The target was a tetratricopeptide repeat protein from Streptomyces decoyicus. Its site was a mostly helical surface, with a loop contributing a proline and an aspartate, where acidic and basic side chains lay among small hydrophobic patches. The binder was a nanobody, numbered here sequentially along its chain.

Target sequence: MAASSLDNGSTLSSRHQLGRFLAVAGHAEEALRELRDVISEQEQLHGPDHPRTFDTCYDHACVTGVVCHPRQSRPLLLALERDCRRVLGDEHAQTVRVRERLAAGERPWNASGDE

Starting nanobody: QVQLVESGGGLVQAGGSLRLSCAVSGRTFSNLGMGWFRQAPGKEREFVAGISWIGGTTYVADSAKGRFTISRDNAKNSVYLQMDSLKPEDTALYYCAAFYSVTFRPSRGADDADYWGQGTQVTVSS

Folding the sequences together gives this model.
Amino acid sequence: MAASSLDNGSTLSSRHQLGRFLAVAGHAEEALRELRDVISEQEQLHGPDHPRTFDTCYDHACVTGVVCHPRQSRPLLLALERDCRRVLGDEHAQTVRVRERLAAGERPWNASGDE
Amino acid sequence: QVQLVESGGGLVQAGGSLRLSCAVSGRTFSNLGMGWFRQAPGKEREFVAGISWIGGTTYVADSAKGRFTISRDNAKNSVYLQMDSLKPEDTALYYCAAFYSVTFRPSRGADDADYWGQGTQVTVSS
């Protein structure tokens, strides 16, 4: 029996959401591990510059700040803003979201999205 | 802060092999993409190979494809560059670089590196 590869995008979306829910539930290591695994598979599937990869990287950076310390999320968000800006443009919604998250400082992130 | 220390360089004959190592200090290794760059005298620093922090995706420059392999060992906070079938054109100072981007982007070149090592010399004689 071959390993299933059908509709990896749908499976990855569900696993991305699982990572967010694990973080809300306080399962810190599991949340980060799941989000990292999803990013790795998204990178292989459609590359590091795809909007869905950027979405998961955003959540990973935010969860890092919640689980560990906001100081640890800031360099991740700065790098992500740079990447989003260069690929998607300065005014793209994803670029703006990251920039606003950086500006929010210690304001709590929530898994259903903010802003 | 993150510090990168390269080792494993040296003099080798054409056709030979070397393995470079990059030891990464600090507890943030798992959040860093890693790459190897090189600079020959009179030339700009160029991308050689990169690896995402999970170790699932690697990138190798066209000039090194089939000859160089990048790998990482998260338990040892180390990144390796196995260099086989070395050519005189591979002679350069080799630098380890780290990136806060969770994914690696070879098209960004050296400008996106957040940290650099001091370099290790590789010299390939004909």

At the start, the nanobody's CDR2 met the target around Arg36, Ser40 and Glu43, while CDR3 reached the target's Pro48 and Asp49 and its charged cluster of Arg82, Asp83 and Arg86. All structures and outcomes here came from computation, not measurement. Each design was built on the best one so far, which we'll call the reference.

## Design 1

S101D+D112I was predicted to be strongly deleterious. In CDR3, Ser101 had hydrogen-bonded to target Arg82 and Asp83, and Asp112 had formed salt bridges with target Arg82 and Arg86. No reliable pose emerged, but isoleucine could not have kept those bridges, and target Asp83 may have repelled the new aspartate.

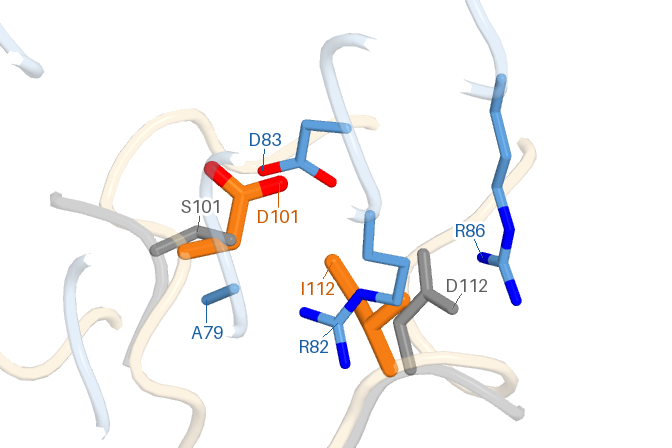
S101D+D112I is laid onto the reference pose, with old side chains gray, new ones orange, and target Ala79, Arg82, Asp83 and Arg86 blue. Dashes in these pictures mark polar contacts in a single prediction; only those that persist from model to model count as bonds in the text.

## Design 2

With T57S+Y59V+T103Y+F104A, predicted affinity fell sharply. All four original residues had touched target Glu43, from CDR2 and CDR3. The variant could not be placed with confidence. Losing the hydrogen bond from binder Tyr59 was one plausible cause, though any of the swaps could have contributed.

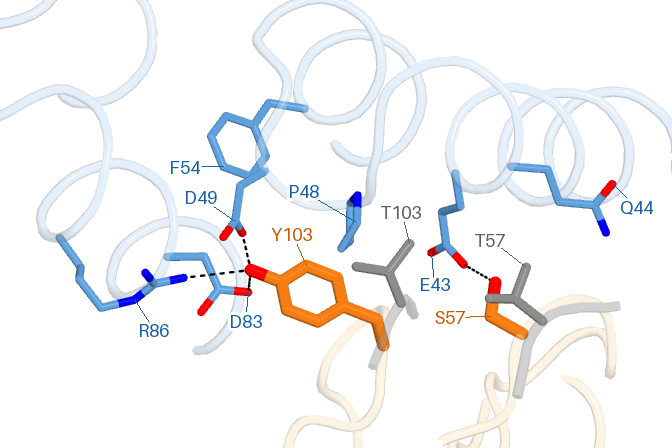
T103Y and T57S are shown with target residues including Glu43, Gln44 and Pro48.

## Design 3

S52H+Y100M was far inferior by the score. Binder Ser52 had only grazed target Glu43, while binder Tyr100 had rested against target Pro75. With the new pose uncertain, we can only suspect that histidine crowded CDR2 or that methionine fitted the proline's surface poorly.

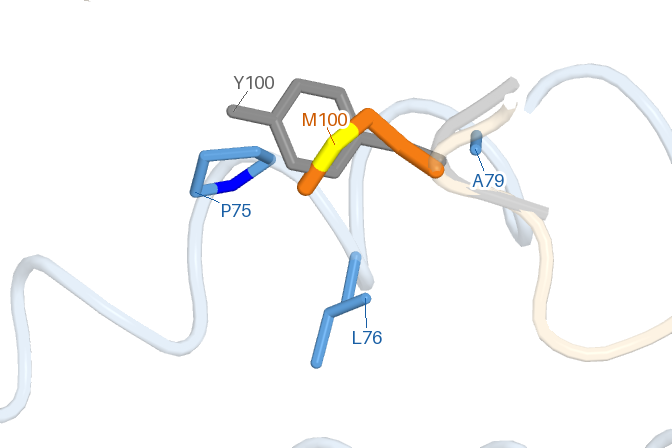
Y100M appears beside target Pro75, Leu76 and Ala79.

## Design 4

T57D+Y100V+T103R+D114Y was computed to be highly unfavorable and gave no dependable pose. It put an acid where binder Thr57 had touched target Glu43, and removed the CDR3 aspartate that had paired with target Arg82. Either change could have spoiled the match of charges.

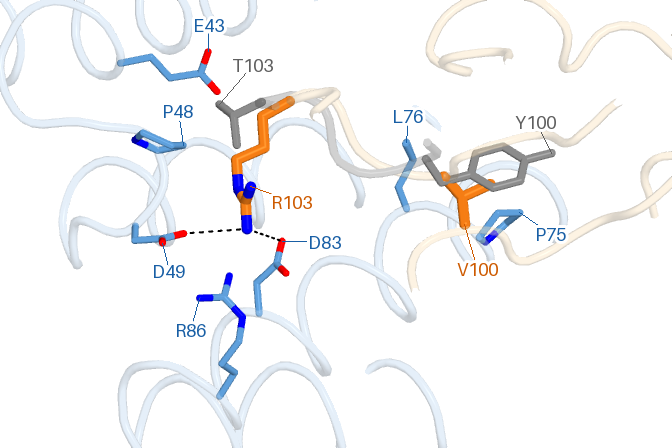
T103R and Y100V are drawn with target residues including Glu43, Pro48, Pro75 and Leu76.

## Design 5

N31M+R108N was predicted to be neutral, so the reference stayed. In CDR1, Asn31 had hardly reached the target, whereas methionine lay against target Thr64, Gln72 and Leu76. Meanwhile, binder position 108 gave up its salt bridge to target Asp49, and binder Ser101 lost its hydrogen bonds. New packing may have offset the lost polar contacts.

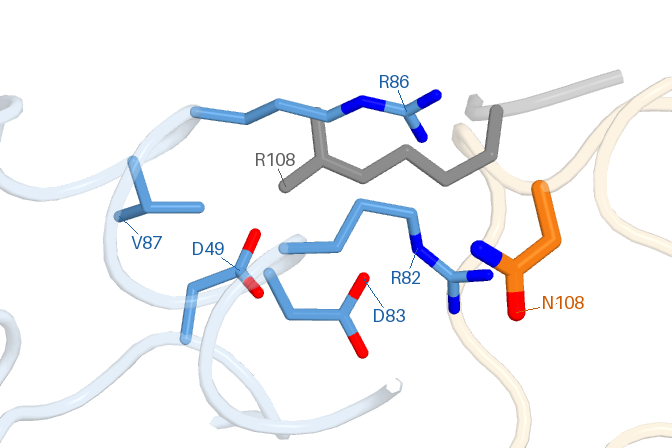
R108N is shown with target Asp49, Arg82, Asp83, Arg86 and Val87.

## Design 6

Predicted affinity fell with G56Y+Y59I. In CDR2, the Gly56 backbone had hydrogen-bonded to target Gln44, and Tyr59 to target Glu43. The new arrangement was unresolved, but isoleucine lacked tyrosine's hydroxyl, and replacing glycine may have strained the loop.

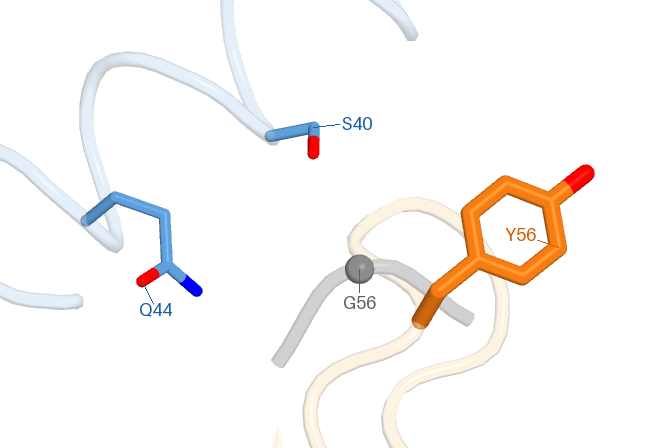
G56Y appears with target Ser40 and Gln44.

## Design 7

G56H+S101R was inferior by the score, with no trustworthy pose. It again removed the glycine that had bonded to target Gln44. It also put a long, positive side chain where a small serine had met target Arg82 and Asp83, perhaps causing crowding or repulsion from that arginine.

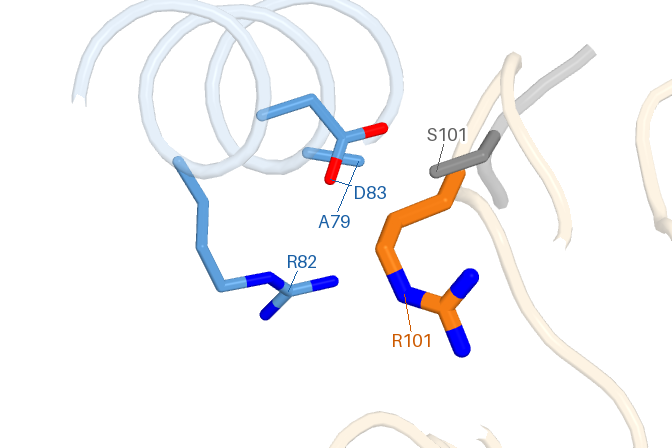
S101R is drawn beside target Ala79, Arg82 and Asp83.

## Design 8

For F104R+D112Y, predicted affinity dropped steeply. Binder Phe104 had bonded to target Glu43 through its backbone, something arginine could in principle also do. Tyrosine, however, could not replace the salt bridges from binder Asp112 to target Arg82 and Arg86. That explanation remained tentative, since the complex was not reliably modelled.

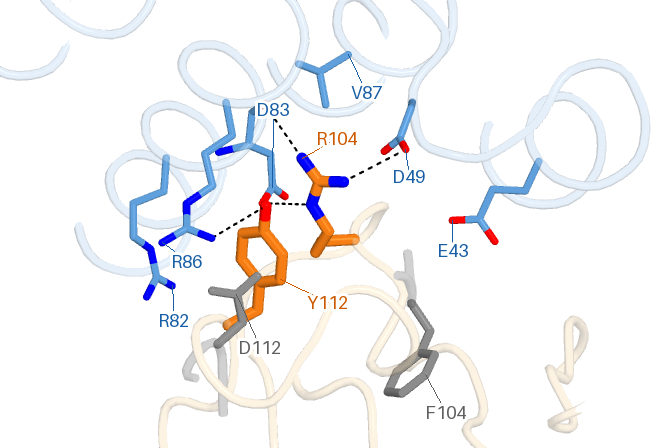
F104R+D112Y is shown with target residues including Glu43, Arg82 and Arg86.

## Design 9

L32Y+R105P was computed to be very unfavorable. Binder Leu32 had made no lasting target contact, but binder Arg105 had bonded to the backbone of target Pro48 and bridged target Asp49 and Asp83. No convincing pose was found. Proline would have erased those polar contacts and may also have bent CDR3.

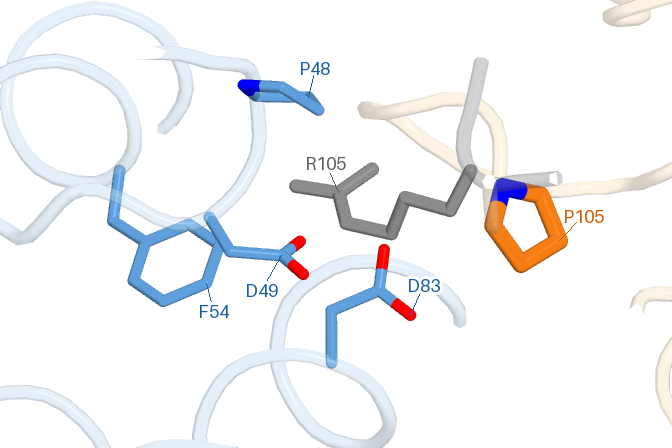
R105P appears among target Pro48, Asp49, Phe54 and Asp83.

## Design 10

R105P+D112G was predicted to be deleterious, leaving the starting nanobody as the reference. CDR3 lost the arginine that had paired with the target's aspartates and an aspartate that had paired with its arginines. The pose was uncertain, and both swaps might also have reshaped the backbone.

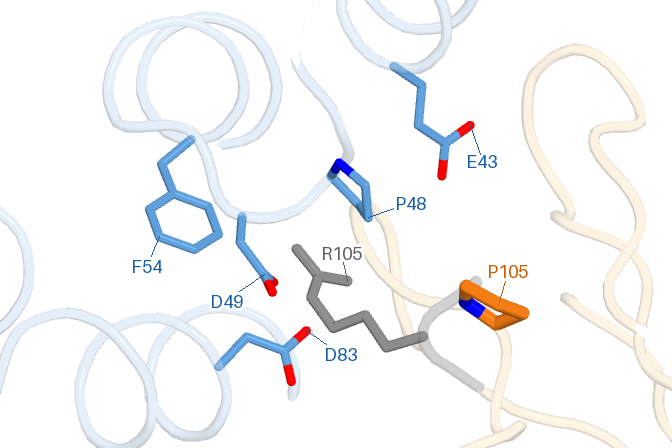
R105P is drawn with target Glu43, Pro48, Asp49, Phe54 and Asp83.

## Design 11

F29Y+N31D was predicted to be beneficial and became the reference. Where binder Asn31 had merely brushed the surface, aspartate formed a salt bridge with target Arg36 and a hydrogen bond with target His60. Neither aromatic residue at binder position 29 made steady contact, so the aspartate seemed the likelier contributor, although it was not tested alone. Elsewhere, CDR3 gained packing against target His60 and Phe54, while its Ser101 lost its hydrogen bonds.

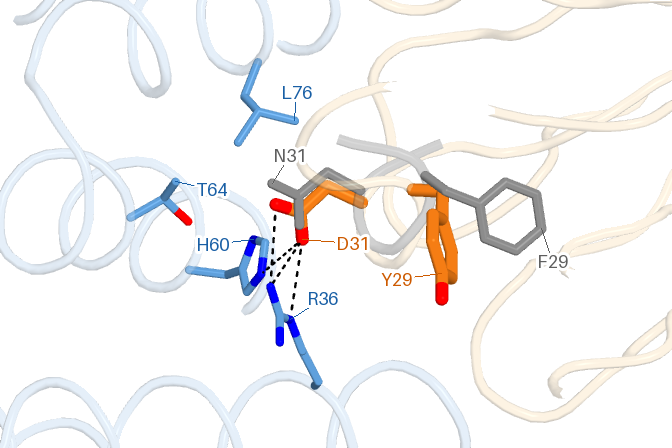
F29Y+N31D is shown with target Arg36, His60, Thr64 and Leu76.

## Design 12

With I54N+T57S+Y100D+D112E, predicted affinity rose, and all four swaps were carried forward. Binder position 54 traded packing against target Arg36 for a hydrogen bond to target Ser40, and neighboring binder Trp53 gained contacts with both. Binder Ser57 still touched target Glu43, and binder Asp100 still met target Pro75 and Leu76.

Binder Glu112 kept the salt bridge to target Arg86, but lost the one to Arg82 and sat near the like charge of target Asp83. Better hydrogen bonding by CDR2 may have driven the gain, but no swap could be credited individually.

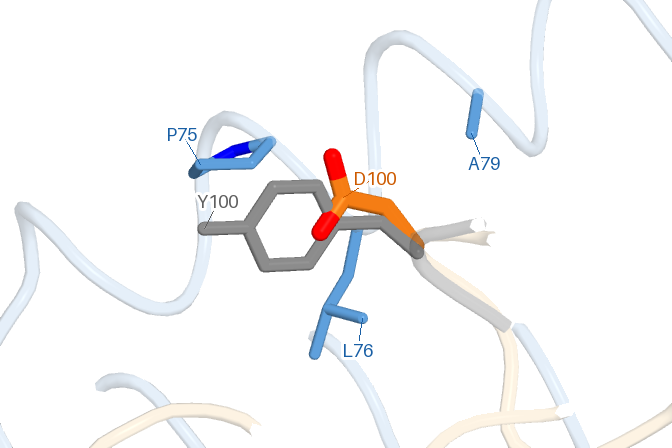
Y100D appears beside target Pro75, Leu76 and Ala79.

## Design 13

W53L+N54Y+S57K+F104Y was much inferior by the score. It replaced binder Trp53 and Asn54, both hydrogen-bond partners of target Ser40, and enlarged two residues near target Glu43. The binding mode was doubtful, but a disrupted CDR2 fit was a reasonable guess.

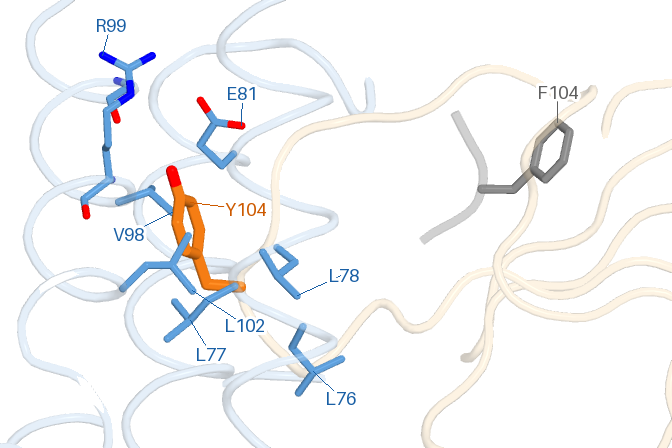
F104Y is laid onto the reference pose, with target residues including Leu76, Leu78, Glu81 and Arg99.

## Design 14

D100Y+R105M was computed to be strongly favorable and became the reference. The restored binder Tyr100 covered target Pro75 and Leu76, as aspartate had, but without placing a charge against them. Binder Met105 gave up arginine's salt bridges and hydrogen bond, yet lay against target Pro48, Asp49, Phe54 and Asp83.

Elsewhere, binder Tyr29 reached target Cys68 and the binder's Phe104 backbone bonded to target Glu43, while binder Asp31 lost its salt bridge. Notice that the design improved despite shedding ion pairs. Burying charges costs favorable contact with water, so uncharged side chains may have suited these patches better, though the two swaps' shares were unknown.

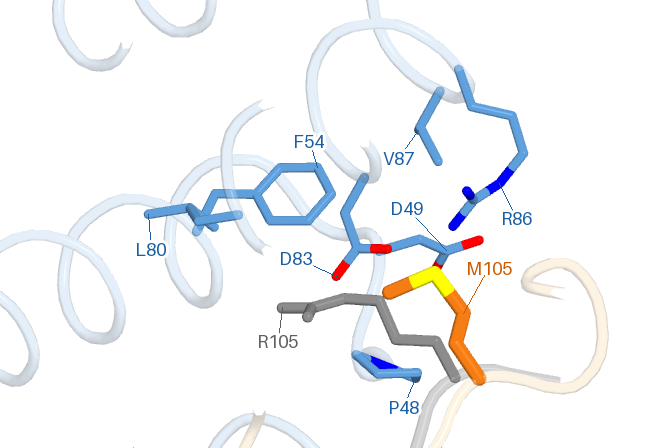
R105M is drawn among target residues including Pro48, Asp49, Phe54 and Asp83.

## Design 15

Y100E+R108T+E112P+D114W was predicted to be severely deleterious. Binder Arg108, Glu112 and Asp114 had paired with target Asp83, Arg86 and Arg82, respectively. All three charges disappeared, and an acid replaced the tyrosine on target Pro75 and Leu76. No firm pose resulted, but dismantling that charged network probably hurt.

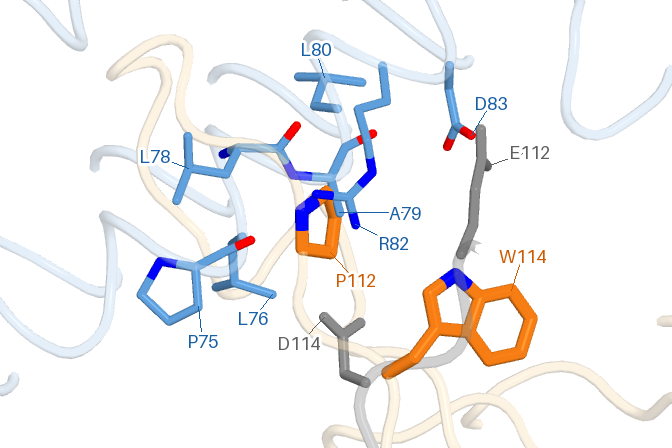
E112P and D114W are laid onto the reference pose, with target residues including Ala79, Arg82 and Asp83.

## Design 16

S30W+Y100I left predicted affinity about unchanged and was not kept. Binder Ser30 had scarcely touched target Arg36, whereas tryptophan bonded to the backbone of target Gln72 and packed against it, Pro75 and Leu76. Isoleucine kept the contacts of binder Tyr100. Some polar contacts returned elsewhere, while binder Tyr29 left target Cys68. The contacts did not explain why these additions brought no gain.

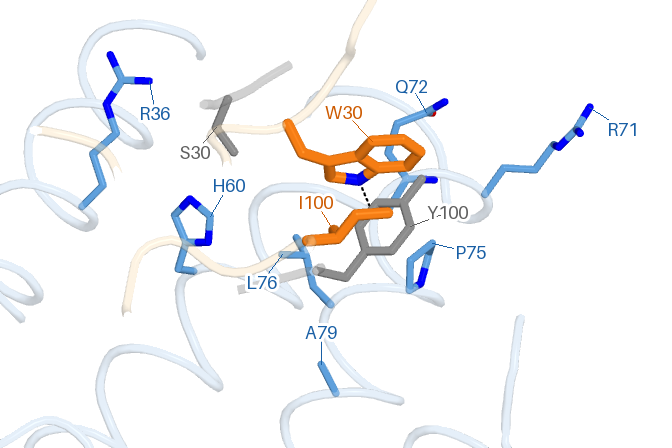
S30W+Y100I appears with target residues including Arg36, Gln72, Pro75 and Leu76.

## What this target wanted

The best overall was design 14, carrying F29Y+N31D+I54N+T57S+R105M+D112E relative to the start. Its predicted affinity was far higher, and its interface was modelled with confidence.

Final nanobody: QVQLVESGGGLVQAGGSLRLSCAVSGRTYSDLGMGWFRQAPGKEREFVAGISWNGGSTYVADSAKGRFTISRDNAKNSVYLQMDSLKPEDTALYYCAAFYSVTFMPSRGADEADYWGQGTQVTVSS

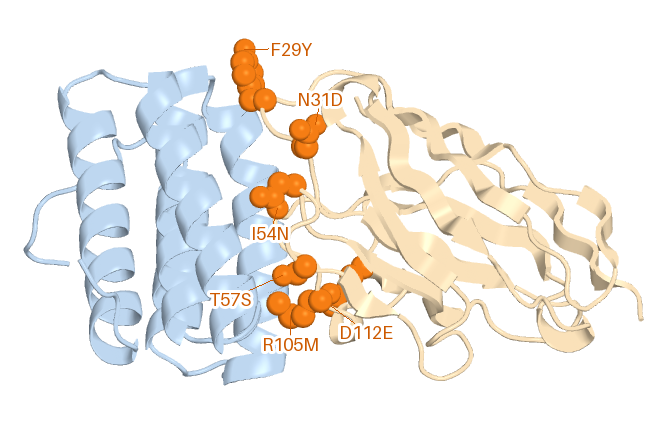
The whole final complex shows the target in pale blue, the binder in pale orange, and side chains differing from the start as orange spheres.

Because swaps always came in groups, our lessons about single positions are inferences. In CDR3, the predictions favored uncharged packing residues: Tyr100 against target Pro75 and Leu76, and Met105 against target Pro48 and Phe54. Alongside these, they favored acids at binder positions 112 and 114, facing target Arg86 and Arg82.

In CDR2, they favored Trp53 against target Arg36, a polar Asn54 for target Ser40, and a small residue at 57 with Tyr59 at target Glu43, which the binder's Thr103 and Phe104 backbone also held. In CDR1, Tyr29 added packing on target Cys68, while Asp31's salt bridge appeared dispensable.

The predictions disfavored designs that removed the binder's acids at 112 or 114, put proline at 105, replaced Gly56 with a bulky residue, put a charge at 101, or exchanged Tyr59 for an aliphatic side chain. Overall, they favored covering the target's nonpolar patches while keeping hydrogen-bond partners for its Glu43 and acidic partners for its Arg82 and Arg86.